Nanobody variants against an Acinetobacter LprI-domain protein

The nanobody covers a mostly helical surface, where leucines and aromatic rings lie among acidic side chains, with a loop along one edge. This surface belongs to a lysozyme inhibitor LprI N-terminal domain-containing protein from Acinetobacter. All structures and binding effects here are computed, not measured.

Target sequence: MKKAFVLIGLFISSHCFATYNQDFEKEYLRILDGSTEKLLKEHEFNESYKGQELSEAEWKEAKKIQCDGMKAEFAFYQLVTSRFDEFVAYQKQNNLEMVYDESRYIQEFTNLKKMMSDPENECN

Starting nanobody: QLQLVESGGGLVQAGGSLRLSCTASGYTFDMGWFRQGPGKEREFVAYIPFDGRSTFYADSVKGRFTISRDNAKNTLYLQMNSLKSEDTAVYYCAARRGMGDREFVWGKGTRVTVSS

This is the structural model for those sequences.
């Protein structure tokens, strides 16, 4: 019991040196980078096969690429809508403008959920 | 309809610089630059999500090109330094309007010719 409090002070303090905004920033940048990478991969695939009929294997790959992109964007919108006050603080702290208000971020998240739940997208 | 208009292309000697601009007719989410060289497929150059802090570059342009955006002016920029003959291409501005839009809107392009 007493020794656990001393270890908490040493190890938990090193894990807790980041401020609440720093923890949000790390997660936000990781998720944003991941979603951007998936989007660019989807674009490259689509450009490579533009105007062509896809084989069954290529069609499966296309759907996986699209679905991976939607899952990455889901993580982004889930973060920024669930922790919206921190997102606003992050934008302000970095001298970034808010592109949308909160209701628009929620609407975009709702639209993404609908798109992911569509059986034709095969994302489940 | 969102429309994108590029400008700033031209003829430049190798080692020179150019700055491209792209003005959007409305709000954009993500924006980027792509290029198509003679006899080549259109390729990725640089990308900037809406927040303007994260930036992505093709390996061939890292350290030489800088992407930026001014959301108040609906304008995307590409600063191109240390230009090489292989940078000769039509440069296209691209944007998305939001997450529900899985395809880019494209500009008509601006031509960059780098003479050796």
């Amino acid at each position: 019991m007493k020794k656990a409090f001393v270890l908490i002070g040493l190890f938990i303090s090193s894990h807790c040196f980041a401020t609440y905004n720093q923890d949000f920033e790390k997660e936000y940048l990781r998720i944003l980078d991941g979603s951007t990478e998936k989007l660019l991969k989807e674009h490259e695939f689509n450009e490579s096969y533009k105007g062509q009929e896809l084989s069954e294997a290529e069609w499966k790959e296309a759907k996986k690429i699209q679905c991976d992109g939607m899952k990455a964007e889901f993580a982004f919108y889930q973060l920024v809508t669930s922790r919206f006050d921190e997102f606003v603080a992050y934008q302000k702290q970095n001298n970034l403008e808010m592109v949308y208000d909160e209701s628009r971020y929620i609407q975009e998240f709702t639209n993404l959920k609908k798109m992911m739940s569509d059986p034709e997208n095969e994302c489940n | 309809q969102l429309q994108l208009v590029e400008s700033g292309g031209g003829l430049v000697q190798a080692g020179g610089s150019l700055r491209l601009s792209c003005t959007a007719s409305g709000y954009t989410f993500d924006m980027g630059w792509f290029r198509q060289g003679p006899g080549k497929e259109r390729e990725f150059v640089a990308y900037i999500p809406f927040d303007g802090r994260s930036t992505f570059y093709a390996d061939s342009v890292k350290g030489r090109f800088t992407i930026s955006r001014d959301n108040a002016k609906n304008t995307l920029y590409l600063q191109m330094n240390s230009l090489k003959s292989e940078d000769t291409a039509v440069y296209y501005c691209a944007a998305r309007r939001g997450m529900g839009d899985r395809e880019f809107v494209w500009g008509k392009g601006t031509r960059v010719t780098v003479s050796s």

Numbering runs sequentially along each chain and follows no antibody scheme. Mutations are always in the binder, and each variant is built on and compared with the current lead, initially the starting nanobody.

R53K/M99F is predicted to be about binding-neutral. The lysine keeps arginine's salt bridge to target E25 and hydrogen bond to N94, but loses the bond to Y90. The phenylalanine stays against target E73 and F76, trading Y77 for L32, S35 and A72. The pair is not kept.

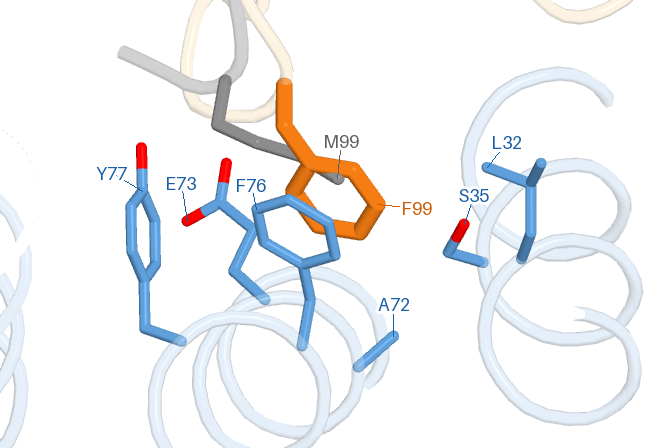
M99F near target L32, E73, F76 and Y77 (blue), with the old side chain (gray) overlaid on the pose of the new one (orange). Only one of the repeated predictions is pictured each time, with dashes for its possible hydrogen bonds; the description keeps to bonds found in a majority of the models.

The predicted effect of R53K alone on binding is favorable. In this model the lysine holds no steady target contact, so its own interactions do not explain the gain; elsewhere, binder F56 reaches target L40 and binder M99 reaches target Y28. The comparison suggests that M99F cancels this benefit in the previous variant. R53K becomes the current lead.

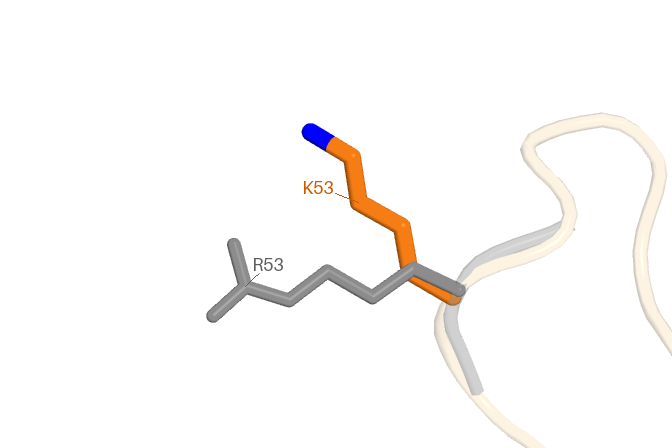
R53K, with the old binder overlaid on the new pose and no target residue near enough to draw.

Y27S/M99F is predicted to be far worse. In the lead, binder Y27 rests on target loop residues L96 and E97, and binder M99 sits among target Y28, I31, L32 and F76. The variant cannot be placed reliably on the target, and the loss cannot be divided between its mutations.

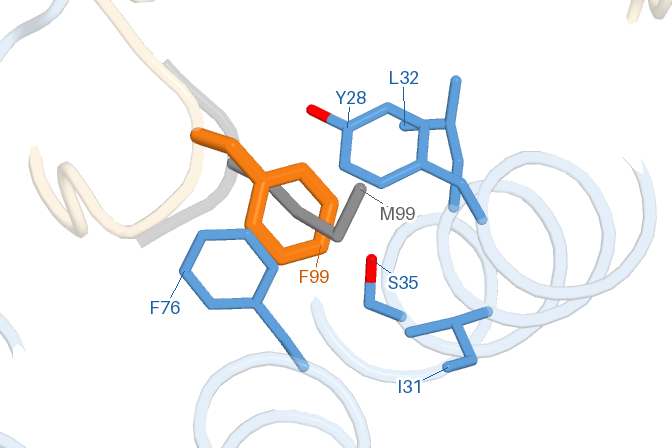
M99F overlaid on the lead's pose, near target Y28, I31, L32 and F76.

For the Y27Q/R102S variant, modelled binding deteriorates sharply. It removes both the ring that lies on the target loop and the arginine that pairs with target E42 and E73. Either could matter, but there is no dependable model of the complex to inspect.

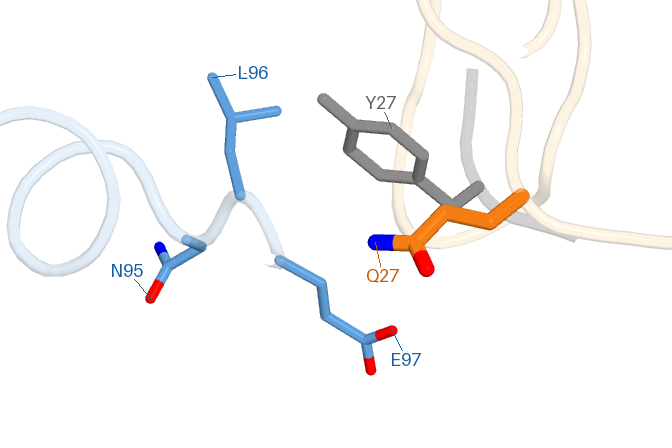
Y27Q beside target N95, L96 and E97.

M99V is a large predicted loss for binding, again with no trustworthy pose. Valine is hydrophobic but short and branched, so it probably cannot reach as methionine does into the patch around target L32 and F76.

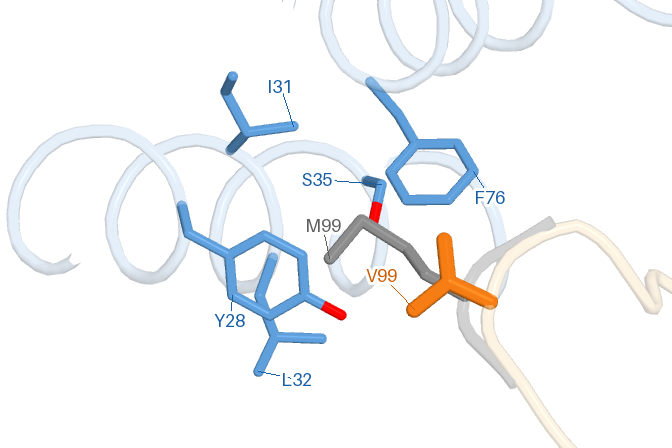
M99V overlaid on the lead's pose, near target Y28, I31, L32 and F76.

The computed effect of R96H/F104L is strongly detrimental. In the lead, both binder residues lean on target L39, and F104 also meets target H43. Shorter side chains may cover this helix poorly, but the variant's placement is too uncertain to show it.

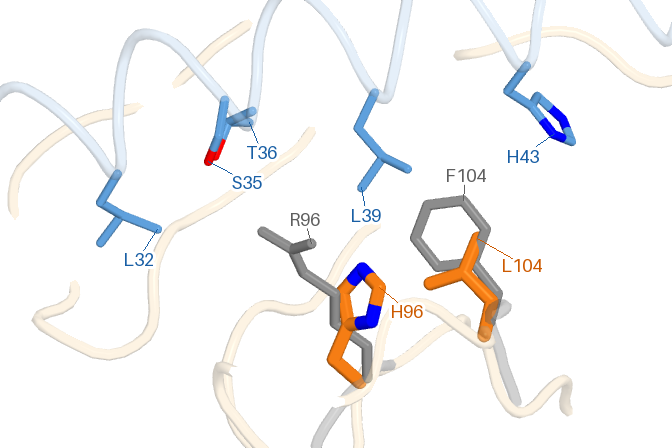
R96H/F104L overlaid on the lead's pose, near target S35, L39 and H43.

For F50Q, the predicted call is better. The phenylalanine touches target Y28, L29, L32, Y90, N94 and L96, whereas glutamine keeps only L96. Meanwhile binder D51 gains a hydrogen bond to target Y90, and binder F29 and Y47 settle against target F76 and L39, respectively. A few neighboring contacts lapse, but removing the bulky ring may let the binder seat more comfortably. F50Q joins R53K in the current lead.

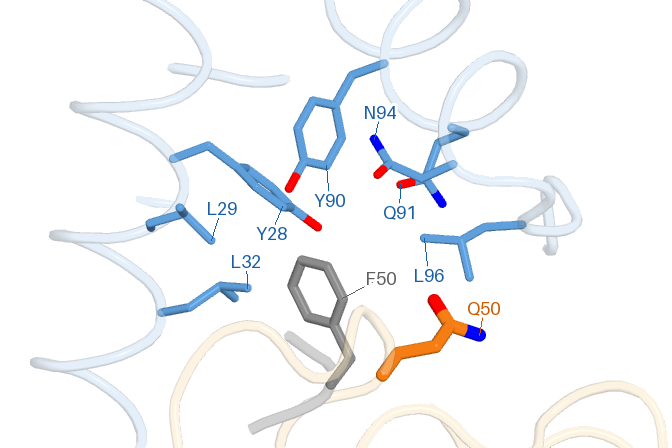
F50Q among target Y28, L32, Y90, N94 and L96.

For the F29Y variant, binding is expected to deteriorate greatly. The phenylalanine lies against target L32 and F76, while the tyrosine touches target V99 instead. Its hydroxyl is plausibly unwelcome in that nonpolar patch.

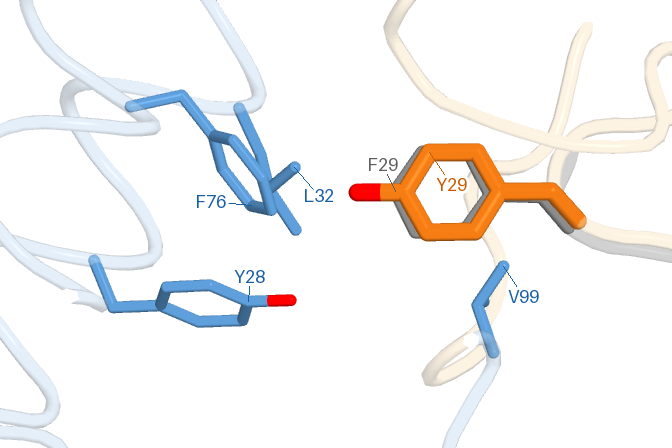
F29Y with target Y28, L32, F76 and V99.

P49H/G100S is a large predicted gain for binding. The proline and glycine only graze the target. Histidine hydrogen-bonds to target T36 and the backbone of L32 while nestling against L32 and D33, and serine hydrogen-bonds to target Y77 and E108. These additions apparently outweigh losses elsewhere, including the salt bridge from binder R102 to target E73. Neither mutation can be credited alone, and both enter the current lead.

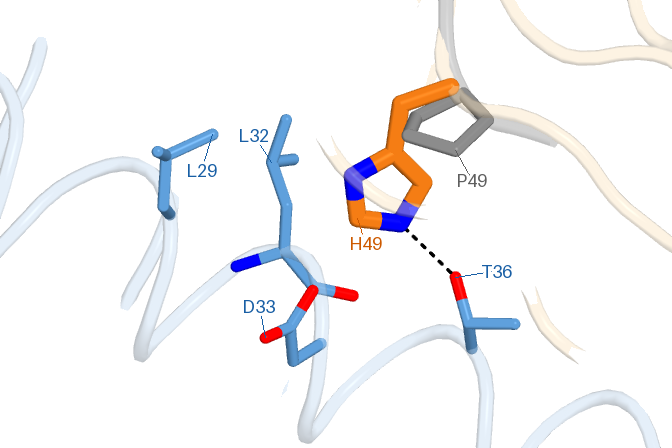
P49H beside target L29, L32, D33 and T36.

The modelled effect of R102Q/F104L is roughly neutral. Glutamine gives up the salt bridge to target E42, and leucine keeps target L39 but not H43. New contacts, such as binder R42 against target H43, may compensate. The lead is unchanged.

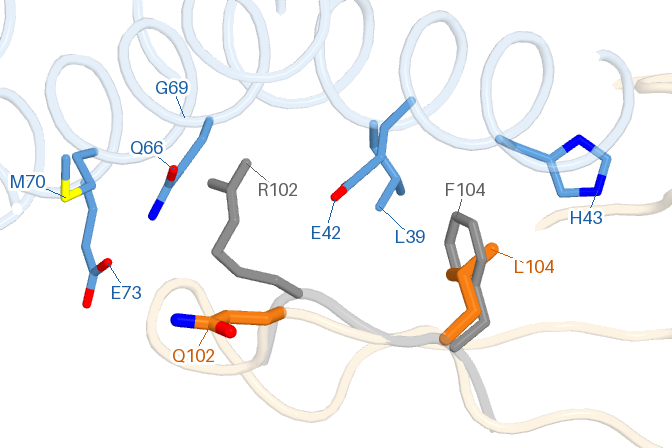
R102Q/F104L near target L39, E42, H43 and E73.

D51N is predicted to be worse. Asparagine preserves the hydrogen bond to target Y90 but loses aspartate's close fit against Y90 and N94. Binder S54 also loses its bond to target D33, suggesting that this small substitution unsettles the surrounding binder loop.

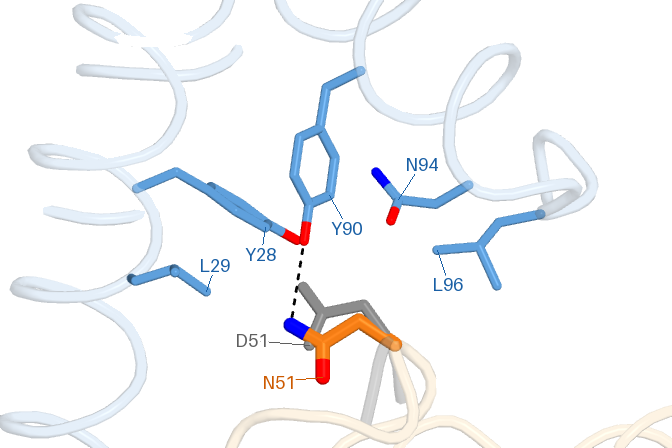
D51N near target Y90, N94 and L96.

For the R96M variant, predicted binding persists about unchanged, and the lead stays. Both side chains lie on target L39, so a long aliphatic stretch seems to matter more here than charge.

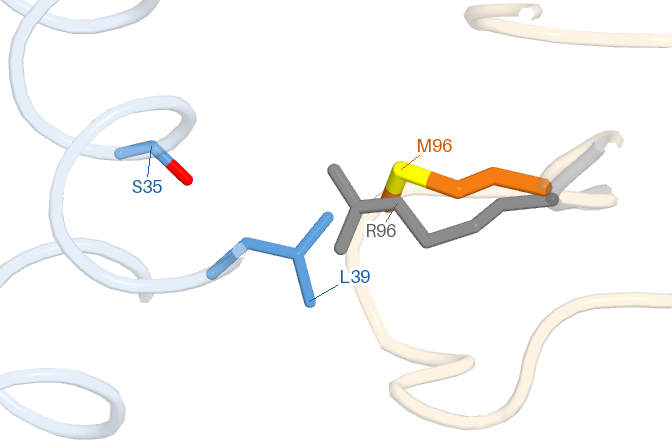
R96M beside target S35 and L39.

Y27F is approximately binding-neutral in the prediction and is not adopted. Either ring rests on target E97 and V99, which suggests that the hydroxyl adds little.

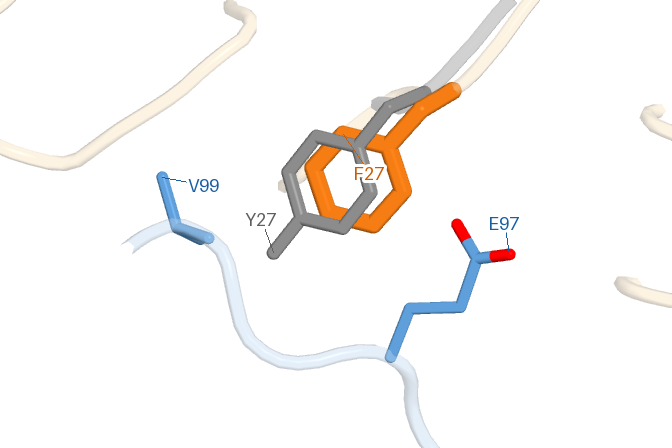
Y27F beside target E97 and V99.

The expected effect of S54T/F56Y is detrimental. Threonine loses serine's hydrogen bond to target D33 and merely brushes L29. Tyrosine keeps the ring's contacts with target D33 and T36 and adds its own bond to D33. That exchange may be a poor one, though neither mutation is tested alone.

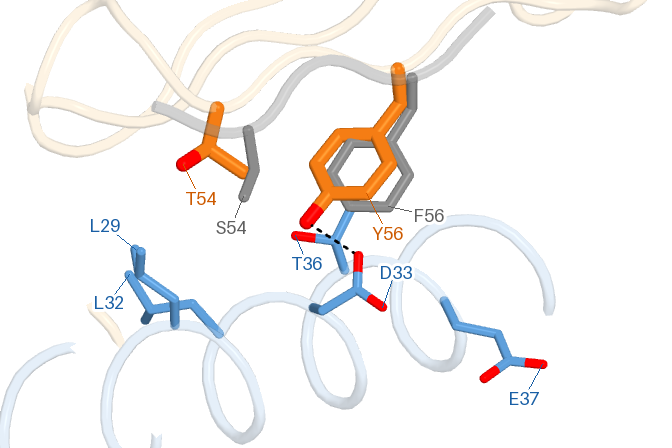
S54T/F56Y near target L29, D33 and T36.

For H49N, the computed call is worse. Asparagine only skims target L32 and D33 and makes neither of histidine's hydrogen bonds, probably because it is too short to fill the same space.

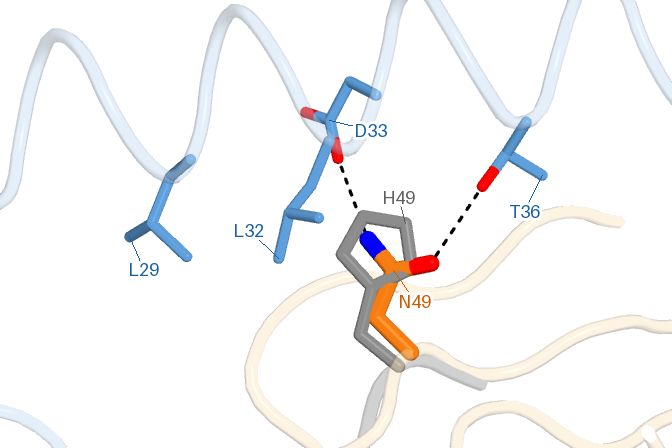
H49N beside target L29, L32, D33 and T36.

For the H49D variant, modelled binding deteriorates steeply. Aspartate still touches target L32 and bonds to T36, but it loses the backbone hydrogen bond and puts a negative charge beside target D33. Repulsion likely explains why it fares worse than the similarly sized asparagine.

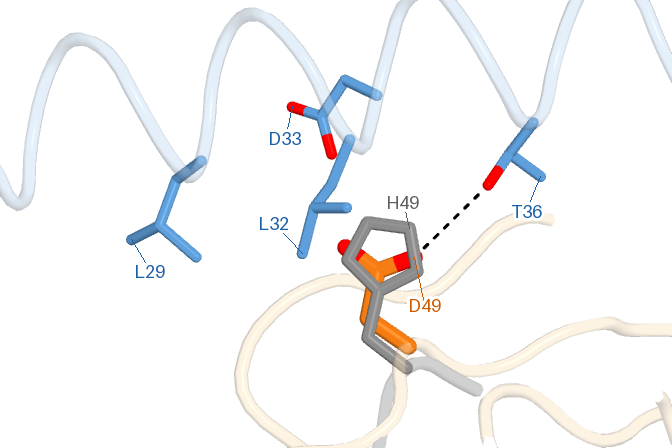
H49D beside target L29, L32, D33 and T36.

Y47S is a large predicted loss for binding. Tyrosine presses on target T36, which serine scarcely reaches, and binder H49 and F56 both lose their packing against target D33. The ring may therefore brace its neighbors as well as touch the target.

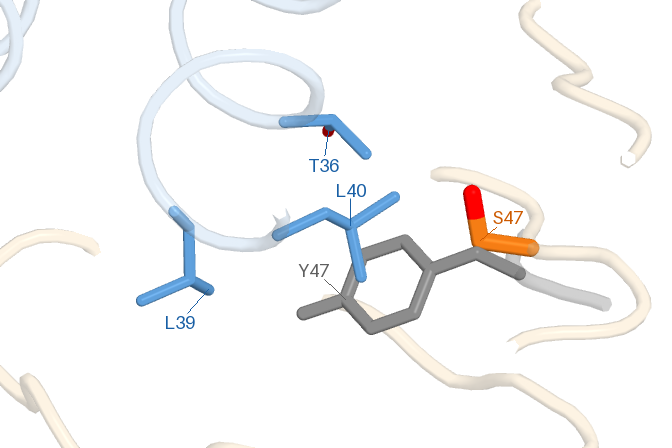
Y47S near target T36, L39 and L40.

The predicted effect of S100Y is detrimental. Serine bonds to target Y77 and E108. The tyrosine holds Y77 through its backbone and both touches and hydrogen-bonds to the target's own Y100, but the bond to target E108 is gone. A small hydroxyl side chain appears to suit this spot better.

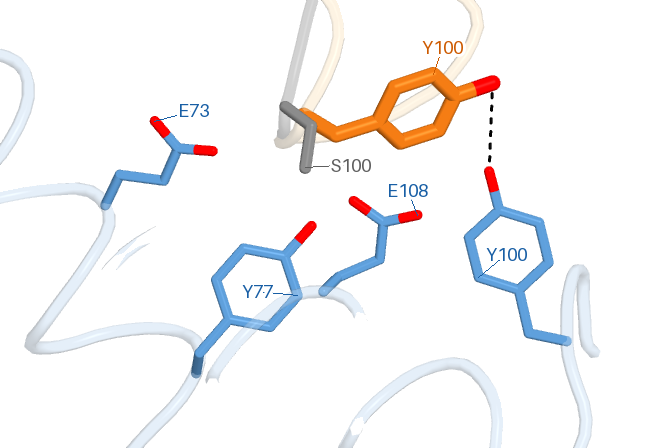
Binder S100Y among target E73, Y77, Y100 and E108.

The best design overall carries P49H/F50Q/R53K/G100S. It is predicted to bind far better than the starting nanobody, and its interface is modelled with confidence.

Final nanobody: QLQLVESGGGLVQAGGSLRLSCTASGYTFDMGWFRQGPGKEREFVAYIHQDGKSTFYADSVKGRFTISRDNAKNTLYLQMNSLKSEDTAVYYCAARRGMSDREFVWGKGTRVTVSS

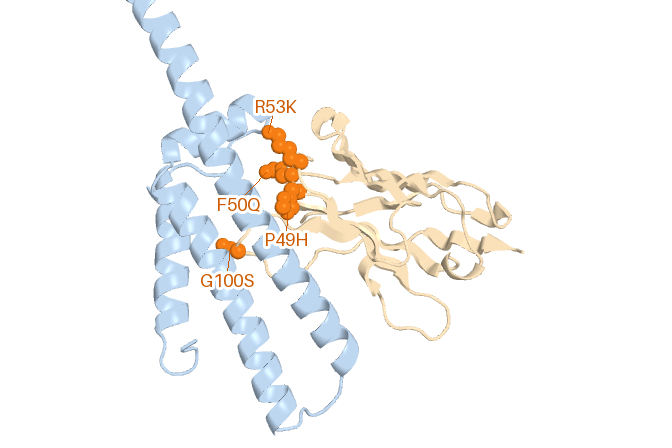
The final complex, with the target pale blue, the binder pale orange and the side chains changed by P49H/F50Q/R53K/G100S as orange spheres.

The predictions favor a binder that combines hydrogen bonds with aromatic packing along the target helix from L32 to H43. Binder H49 and Y47 are central, with binder S54 and F56 alongside them at target D33. Near target Y90, N94 and L96, the binder does better with glutamine than phenylalanine at 50, aspartate than asparagine at 51, and lysine than arginine at 53. Against target F76 and Y77, the preference is for a long, flexible methionine at binder 99, followed by a small serine that reaches target E108.

There is more latitude at binder 27, where either tyrosine or phenylalanine serves, at 96, where methionine can replace arginine, and at 102 and 104, where glutamine and leucine are tolerated together in the final background. The predictions argue against a negative charge at binder 49, a small residue at 47, valine or phenylalanine at 99, an added hydroxyl at 29 and a bulky ring at 100.